A patch of mostly loops, with charged side chains scattered among nonpolar ones, poses a chemical problem: a binder must cover the greasy surface without stranding a charge away from water. Here the patch belongs to a cupredoxin domain-containing protein from Castellaniella, and the binder is a nanobody with three binding loops, CDR1 to CDR3, on a supporting framework.

Target: MPAHAPAHTPAHAQEHAQPERVIEIAMDDAMRFHPDRIPVRPGETVRLRLHNAGRLAHEFVLGKPDEILAHAQEMRAHPGMPAHHEANALTLEPGRSGELVWTFAQPGTLDFACTIPGHYEAGMRGRFLIE

Starting nanobody: QVQLQESGGGLVQAGGSLRLSCAASGTLSNVVLMGWYRQAPGKERELVASITSDGRTNYADSVKGRFTISRDNAKNTVYLQMNSLKPEDTAVYYCAVLQPRPEDPRWTDAYWGQGTQVTVSS

Predicted complex (target, then binder):
Amino acid sequence: MPAHAPAHTPAHAQEHAQPERVIEIAMDDAMRFHPDRIPVRPGETVRLRLHNAGRLAHEFVLGKPDEILAHAQEMRAHPGMPAHHEANALTLEPGRSGELVWTFAQPGTLDFACTIPGHYEAGMRGRFLIE
Amino acid sequence: QVQLQESGGGLVQAGGSLRLSCAASGTLSNVVLMGWYRQAPGKERELVASITSDGRTNYADSVKGRFTISRDNAKNTVYLQMNSLKPEDTAVYYCAVLQPRPEDPRWTDAYWGQGTQVTVSS
């Protein structure tokens, strides 16, 4: 990366602002994400385009297992709440699409899941592989 | 309500086969998914295989190529054919049905059977 002689260059700053990789993820009533294992690089910022291909509401919640489960509890405490969008979470009605933008800072893994009742237990989960 | 009755478990030597069945009865409406899950002592319940009403299947990686899920629509029964069994397949196997709630189809109800023990000896 830049900054040969000058300590700062627009190229260095703009390089992390280059067009974001777009990752498309579908959700369906088989309680699956497609794809459900997604390689990304440390430091990468991606645009996640999510589509609910099913007839049920589905959710994409990104986080560690404890964070995902905490989100599930909040959702159960407020039945009938409208679909909503958070920094790490998106609820999609049947047939709808939405986007999240996320930066994967550290090597390792980061999980995602649907926390609609029964869906997580039925195996509706996936993960990013940050390598 | 929905009632689930599993059968077919037992003791088998490694390399052997078992066929599990699960009959669902009661108020069944727009069933989204029927499936088999297992729980070994000290572990969380995990997906083994599931099948949607239109026949799409999902398998845990650990069982692909060895287990086959199928469904008899006339009997509301789901089957799990387990071949090439390994000691690590030892667990209580649970049948589940997932269907939408009538008043709010954005939510689902999950119904679980009592479980059937599968023990694979080496």

All structures and binding effects are computed by a model, not measured. Residues are numbered sequentially along each chain, not by an antibody scheme. Each trial alters the parent, the best design so far, and changes carry forward only when they improve on it.

Trial 1. Would P105I, in CDR3, strengthen the binder's grip?

Result: No, the predicted grip weakens. Proline and isoleucine both only graze the target's Leu56, so contacts do not explain the loss. Proline's ring may help hold the loop in shape.

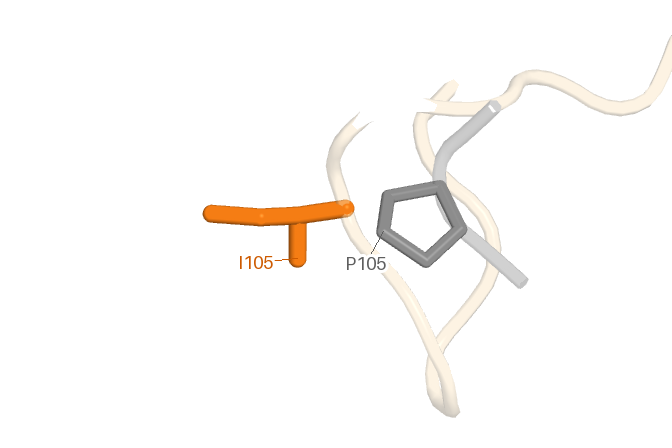
P105I, with the old side chain gray and the new orange; target residues, blue in other close-ups, are too distant to draw. Only one of the repeated predictions is pictured each time, with dashes for its possible hydrogen bonds; the text counts only contacts that most of the models share.

Trial 2. How does L33E, in CDR1, alter recognition of the target?

Result: Predicted recognition worsens greatly. Leu33 rests against the target's Met31, whereas the glutamate variant cannot be placed reliably. A negative charge probably suits neither that nonpolar side chain nor the target's nearby Asp29.

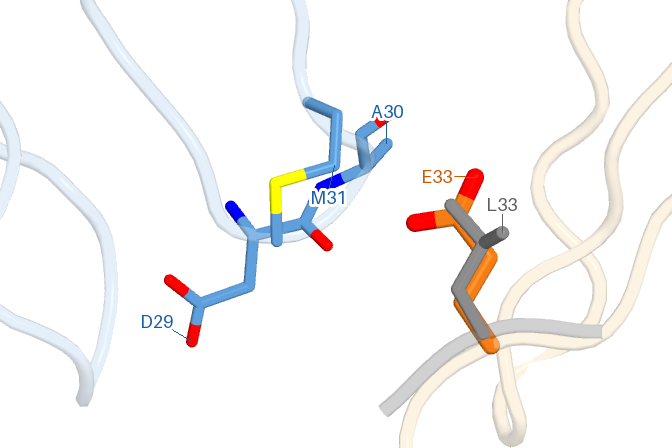
L33E laid onto the parent's pose, with target Asp29, Ala30 and Met31.

Trial 3. What is the net effect of L33A in CDR1 with R56S in CDR2?

Result: Essentially none is predicted. Ala33 gives up the packing on target Met31, and Ser56 trades a salt bridge with target Asp28 for glancing contacts. The binder's Tyr37 and Ser50 gain hydrogen bonds to the target backbone at Glu121 and Ala122, which may compensate.

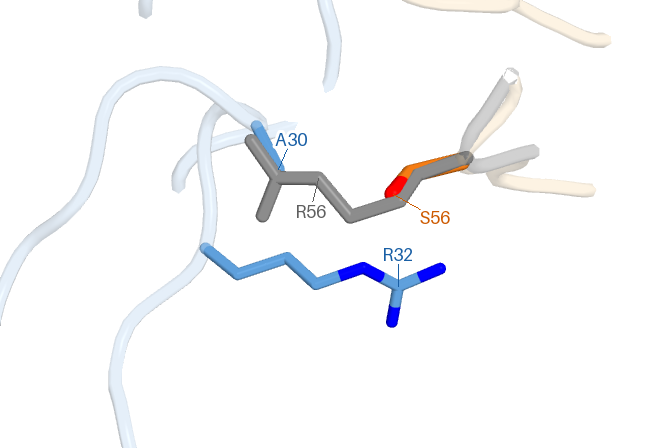
R56S, with the parent laid onto the new pose, beside target Ala30 and Arg32.

Trial 4. Do L98H and W107T, both in CDR3, tend to improve or spoil binding?

Result: They are predicted to spoil it. Position 98 moves from target Gly118 to Ala122, while Thr107 keeps tryptophan's contact with target Ile116 and adds Pro117. The pose shifts, and the binder's Thr108 loses its hold on target Leu56 and His119. New backbone hydrogen bonds apparently fail to repay this.

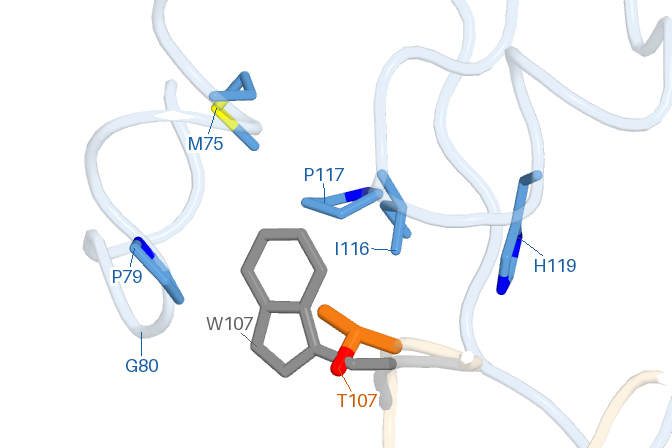
W107T, with target Met75, Pro79, Ile116 and Pro117.

Trial 5. Would R56Y and N58D, in CDR2, tighten the grip?

Result: No, the predicted grip is far weaker, and no dependable pose emerges. In the parent, Arg56 pairs with target Asp28 and Asn58 lies against target Arg32. Removing a positive charge and adding a negative one near the target's aspartates may be the trouble.

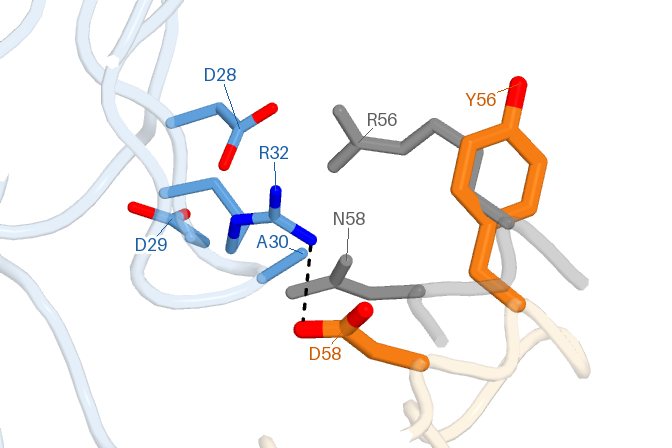
R56Y and N58D, with target Asp28, Asp29, Ala30 and Arg32.

Trial 6. How do D104N and A110L, in CDR3, alter recognition?

Result: Predicted recognition improves, and this variant becomes the parent. Neither old residue has a steady contact. Leu110 now lies against Glu121 and Ala122 in a target helix, while Asn104 skims target Pro79 and Gly80. The pose shifts, and the binder's Tyr37 hydrogen-bonds to the backbone of target Ala122. Leucine plausibly covers surface beyond alanine's reach, though neither change is tested alone.

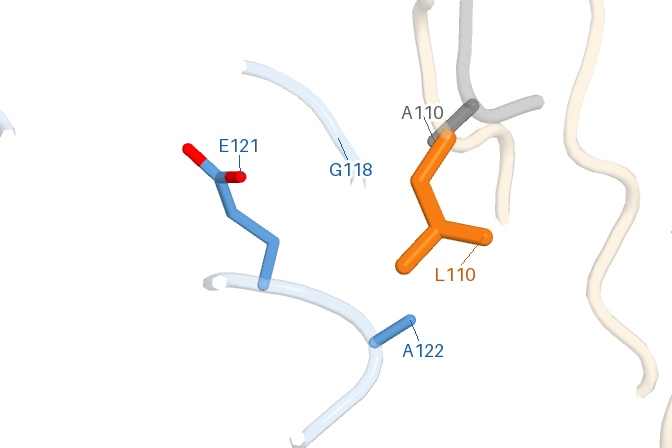
A110L, with target Gly118, Glu121 and Ala122.

Trial 7. What is the net effect of R106Y and W107G, in CDR3?

Result: Predicted binding stays about level. Tyr106 replaces a salt bridge to target Glu93 with a hydrogen bond, and lies against target Ala57, Ala83 and Thr91. Gly107 surrenders nearly all of tryptophan's contact with target Met75, Pro79, Gly80, Ile116 and Pro117. A gain and a loss may be cancelling.

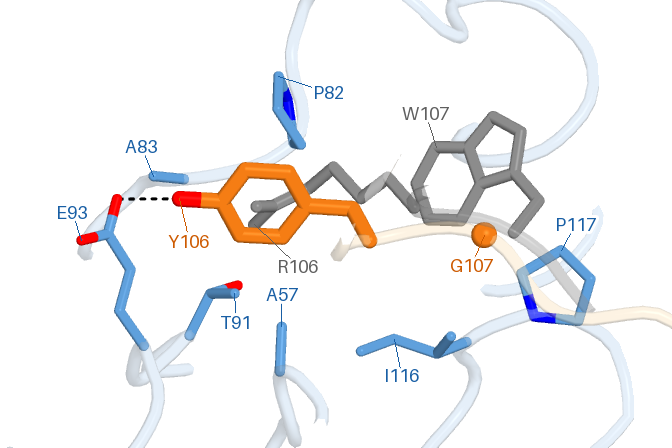
R106Y and W107G, with target Ala57, Thr91, Glu93 and Ile116.

Trial 8. Does L33M, in CDR1, tend to improve or spoil binding?

Result: It seems to do neither in the model. Leucine's packing on target Ala30 and Met31 gives way to lighter contacts that extend to Asp29 and Ala122. Unlike glutamate, methionine keeps the position uncharged, which may be why it is tolerated.

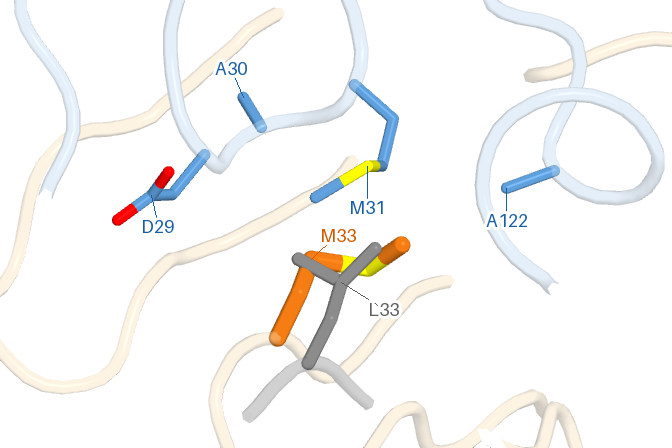
L33M, with target Asp29, Ala30, Met31 and Ala122.

Trial 9. Would N58Y in CDR2 and L98F in CDR3 strengthen the grip?

Result: No, they are predicted to weaken it. Tyr58 keeps contact with target Arg32 but loses Ala30, and Phe98 exchanges target Met31 for Ala122. The binder's Leu110 comes away from that same alanine, suggesting that the new ring at 98 crowds it.

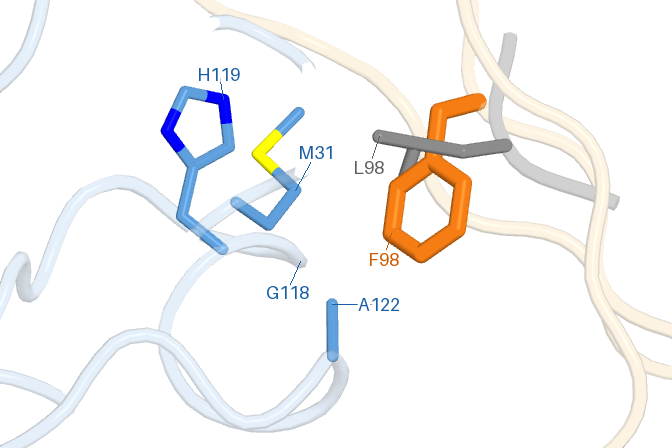
L98F, with target Met31, Gly118, His119 and Ala122.

Trial 10. How do L98F and R106M, in CDR3, alter recognition?

Result: Modelled recognition is far worse. Phe98 again takes over target Ala122 from the binder's Leu110, this time leaving target Gly118. Met106 touches target Ala57 and Glu93 but cannot form arginine's salt bridge, perhaps leaving the acid covered without a polar partner.

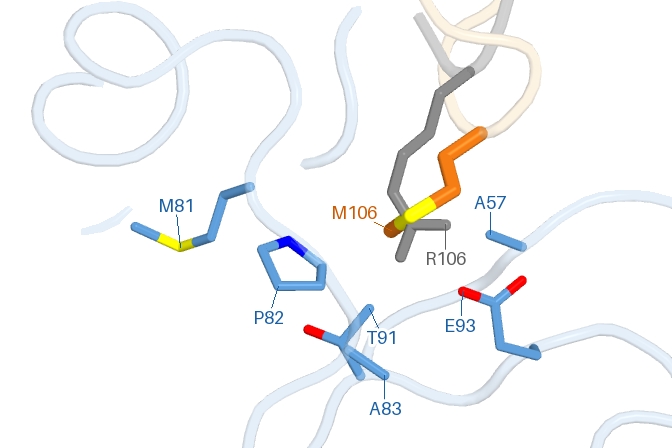
R106M, with target Ala57, Thr91 and Glu93.

Trial 11. What is the net effect of W107V and L110T, in CDR3?

Result: A large loss in predicted binding. Of tryptophan's broad footprint, Val107 retains only target Pro79. Thr110 loses leucine's hold on target Glu121 and Ala122 and just reaches Gly118. Shrinking both side chains probably sacrifices too much nonpolar contact.

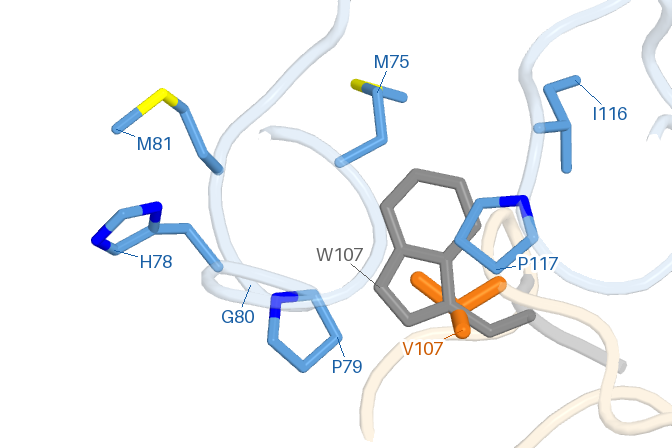
W107V, with target Met75, Pro79, Gly80, Ile116 and Pro117.

Trial 12. Do V32N and L33T, in CDR1, tend to help or harm binding?

Result: They are predicted to harm it. Asn32 loses valine's contact with target Leu56, and Thr33 swaps packing on target Ala30 and Met31 for a hydrogen bond to the backbone of Asp29. The binder's Leu110 also leaves the target helix. The new polar contacts seem a poor exchange for the lost packing.

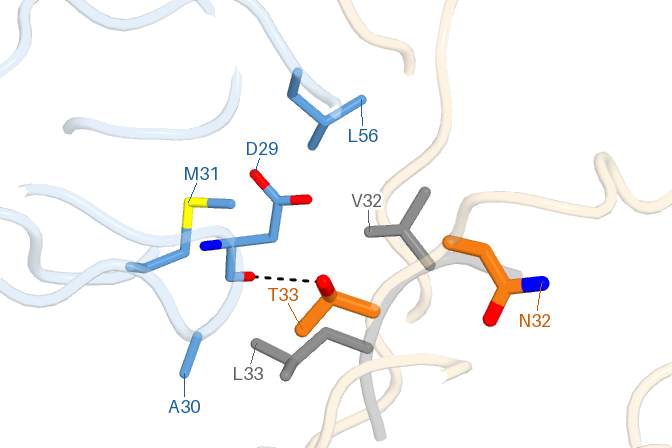
V32N and L33T, with target Asp29, Ala30, Met31 and Leu56.

Trial 13. Would R106Y alone, in CDR3, strengthen the grip?

Result: Yes, predicted binding strengthens, and this variant becomes the parent. In place of arginine's salt bridge, tyrosine hydrogen-bonds to target Glu93 and lies against it, Ala57 and Pro82. It likely succeeds by covering surface while still giving the acid a partner. Trial 7 differs only by W107G, so losing tryptophan is what offsets the gain there.

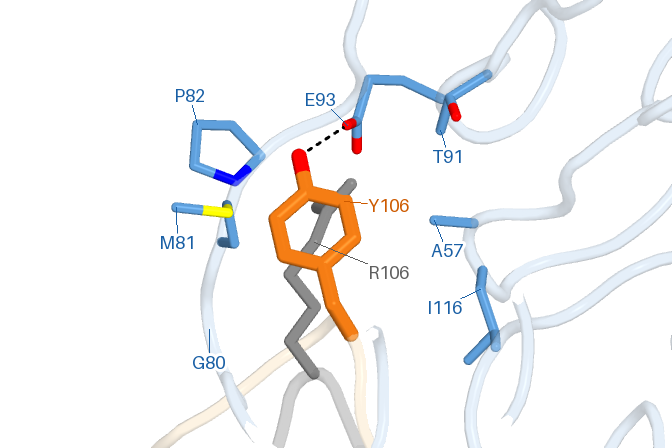
R106Y, with target Ala57, Pro82, Thr91 and Glu93.

Trial 14. How do N104P and L110R, in CDR3, alter recognition?

Result: Predicted recognition worsens sharply. Arg110 turns packing on target Glu121 into a salt bridge, while Pro104 loses asparagine's faint contacts. But the pose shifts, parting the binder's Tyr37 from target Ala122 and bringing the binder's Arg56 near the like charge of target Arg32. The new bridge apparently cannot cover these costs.

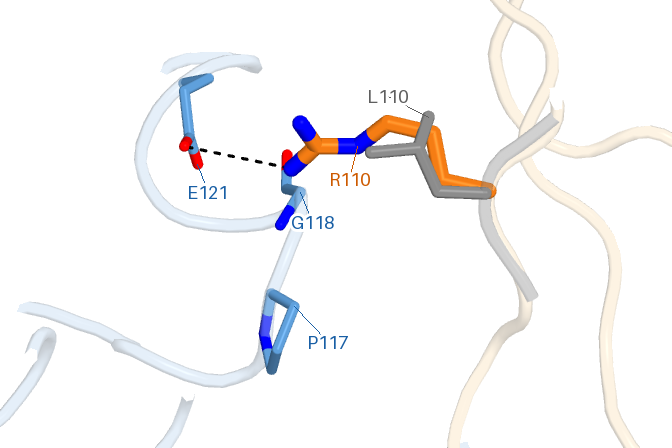
L110R, with the parent laid onto the new pose, beside target Pro117, Gly118 and Glu121.

Trial 15. What is the net effect of R56H in CDR2 with Y106D in CDR3?

Result: A large predicted loss. The pose shifts, and His56 has nothing in place of the salt bridge to target Asp28. Asp106 makes a backbone hydrogen bond with target Ala57, but sets a negative charge beside target Glu93, where tyrosine offers a hydrogen bond. Repulsion probably adds to the loss of the ring's packing.

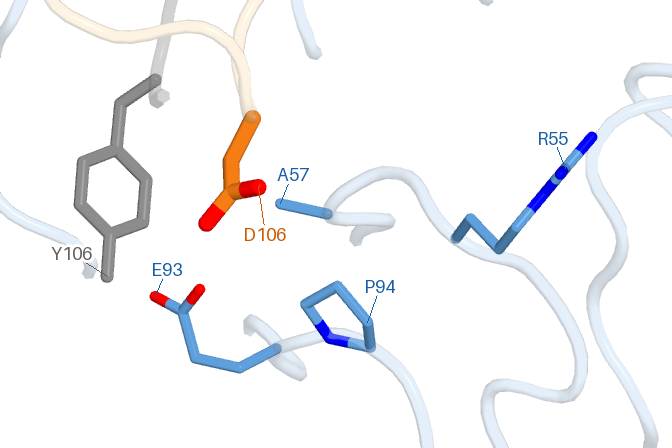
Y106D, with the parent laid onto the new pose, beside target Arg55, Ala57, Glu93 and Pro94.

Trial 16. Do P100A and E103G, in CDR3, tend to improve or spoil binding?

Result: They are predicted to improve it, and both carry forward. Ala100 touches target Leu56 more lightly than proline does, and position 103 has no steady contact before or after, so direct contacts offer little explanation. The loop may settle differently: the binder's Val32 regains target Asp29 and Leu56, and the binder's Leu98 regains target Gly118, although Trp107 in CDR3 loses some packing.

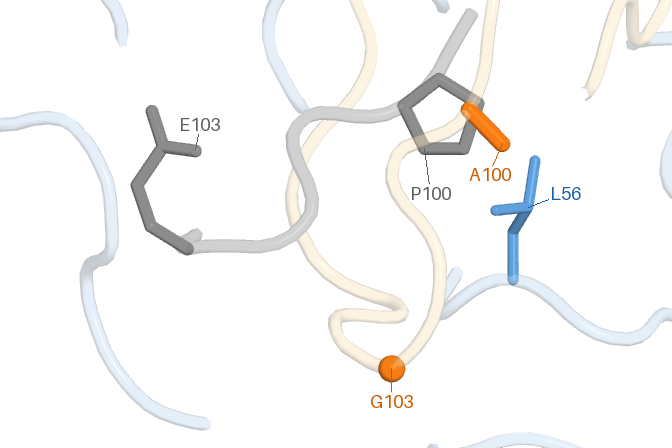
P100A and E103G, with target Leu56.

Trial 17. Would L33M in CDR1 and L110H in CDR3 tighten the grip?

Result: No, predicted binding is far weaker, with no trustworthy pose. In the parent, Leu33 covers target Ala30 and Met31, and Leu110 covers target Gly118 and Glu121. Since L33M alone is neutral in an earlier parent, the more polar histidine is the likelier cause.

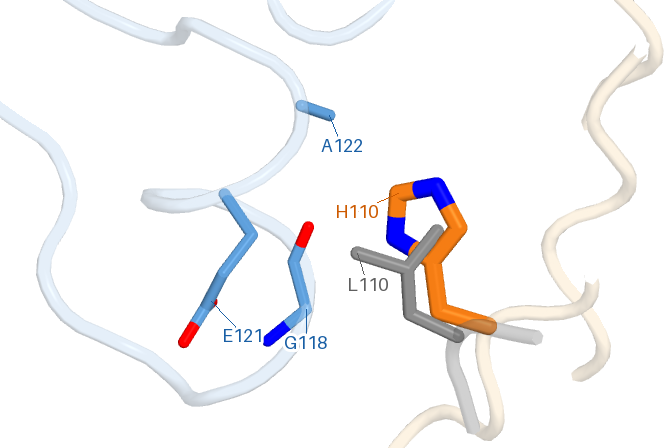
L110H, with target Gly118, Glu121 and Ala122.

Trial 18. How do P105L and W107M, in CDR3, alter recognition?

Result: Predicted recognition is about unchanged. Leu105 keeps the backbone hydrogen bond to target Ala57 and the contact with Pro94, exchanging Leu56 for Glu93. Met107 holds target Pro79 but releases Gly80. These nonpolar replacements seem to preserve enough of the fit.

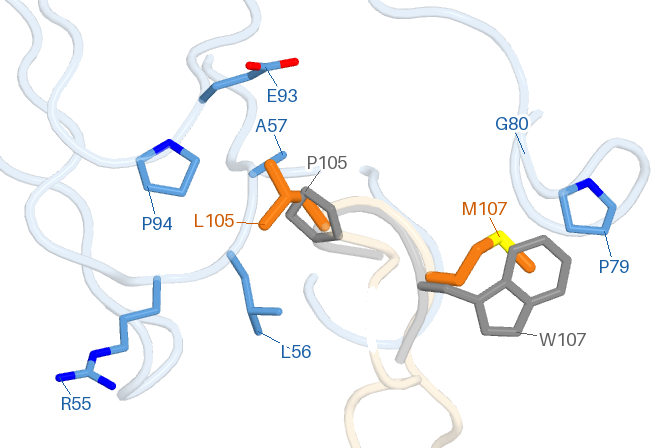
P105L and W107M, with target Leu56, Ala57, Pro79, Gly80, Glu93 and Pro94.

The best design overall comes from trial 16. It carries P100A, E103G, D104N, R106Y and A110L, all in CDR3, and is predicted to bind far better than the starting nanobody, with a confidently modelled interface.

Final nanobody: QVQLQESGGGLVQAGGSLRLSCAASGTLSNVVLMGWYRQAPGKERELVASITSDGRTNYADSVKGRFTISRDNAKNTVYLQMNSLKPEDTAVYYCAVLQARPGNPYWTDLYWGQGTQVTVSS

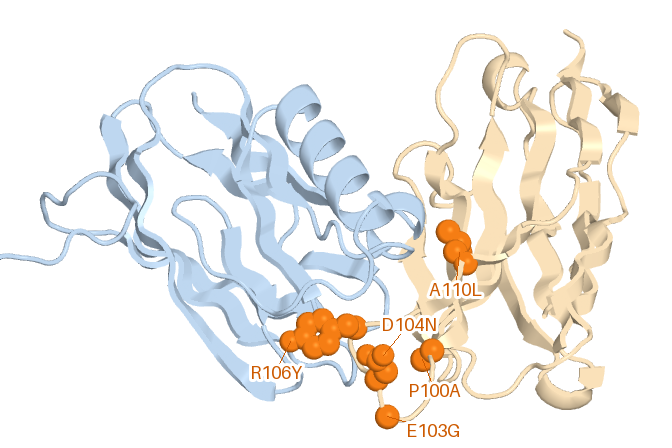
The final complex, with the target pale blue, the binder pale orange and side chains that differ from the start as orange spheres.

For this target, the predictions favor a CDR3 that supplies nonpolar surface with a few well-placed hydrogen bonds. The clearest preference is tyrosine at 106, with its ring on target Ala57 and a hydrogen bond to Glu93. Leucine suits 110, against target Gly118 and Glu121, and also 98, against target Met31 and Gly118. Position 107 favors a large nonpolar side chain over target Pro79, either tryptophan or, alongside P105L, methionine. The binder's Pro105 bonds to the backbone of target Ala57, and its Thr108 to target Pro117 and His119.

Outside CDR3, the modelled interface rests on nonpolar Val32 and Leu33, which meet target Leu56 and Met31, and on framework Tyr37 at target Ala122. In CDR2, Thr52 and Asn58 lie against target Ala30 and Arg32, while the binder's Arg56 pairs with target Asp28, although one variant loses that bridge at no net cost.

The predictions argue against acids at binder position 33 and, less certainly, at 58 and 106. They also disfavor glycine at 107 and, judging only from paired changes, rings at 98 and polar or charged side chains at 110, even one that gains a salt bridge.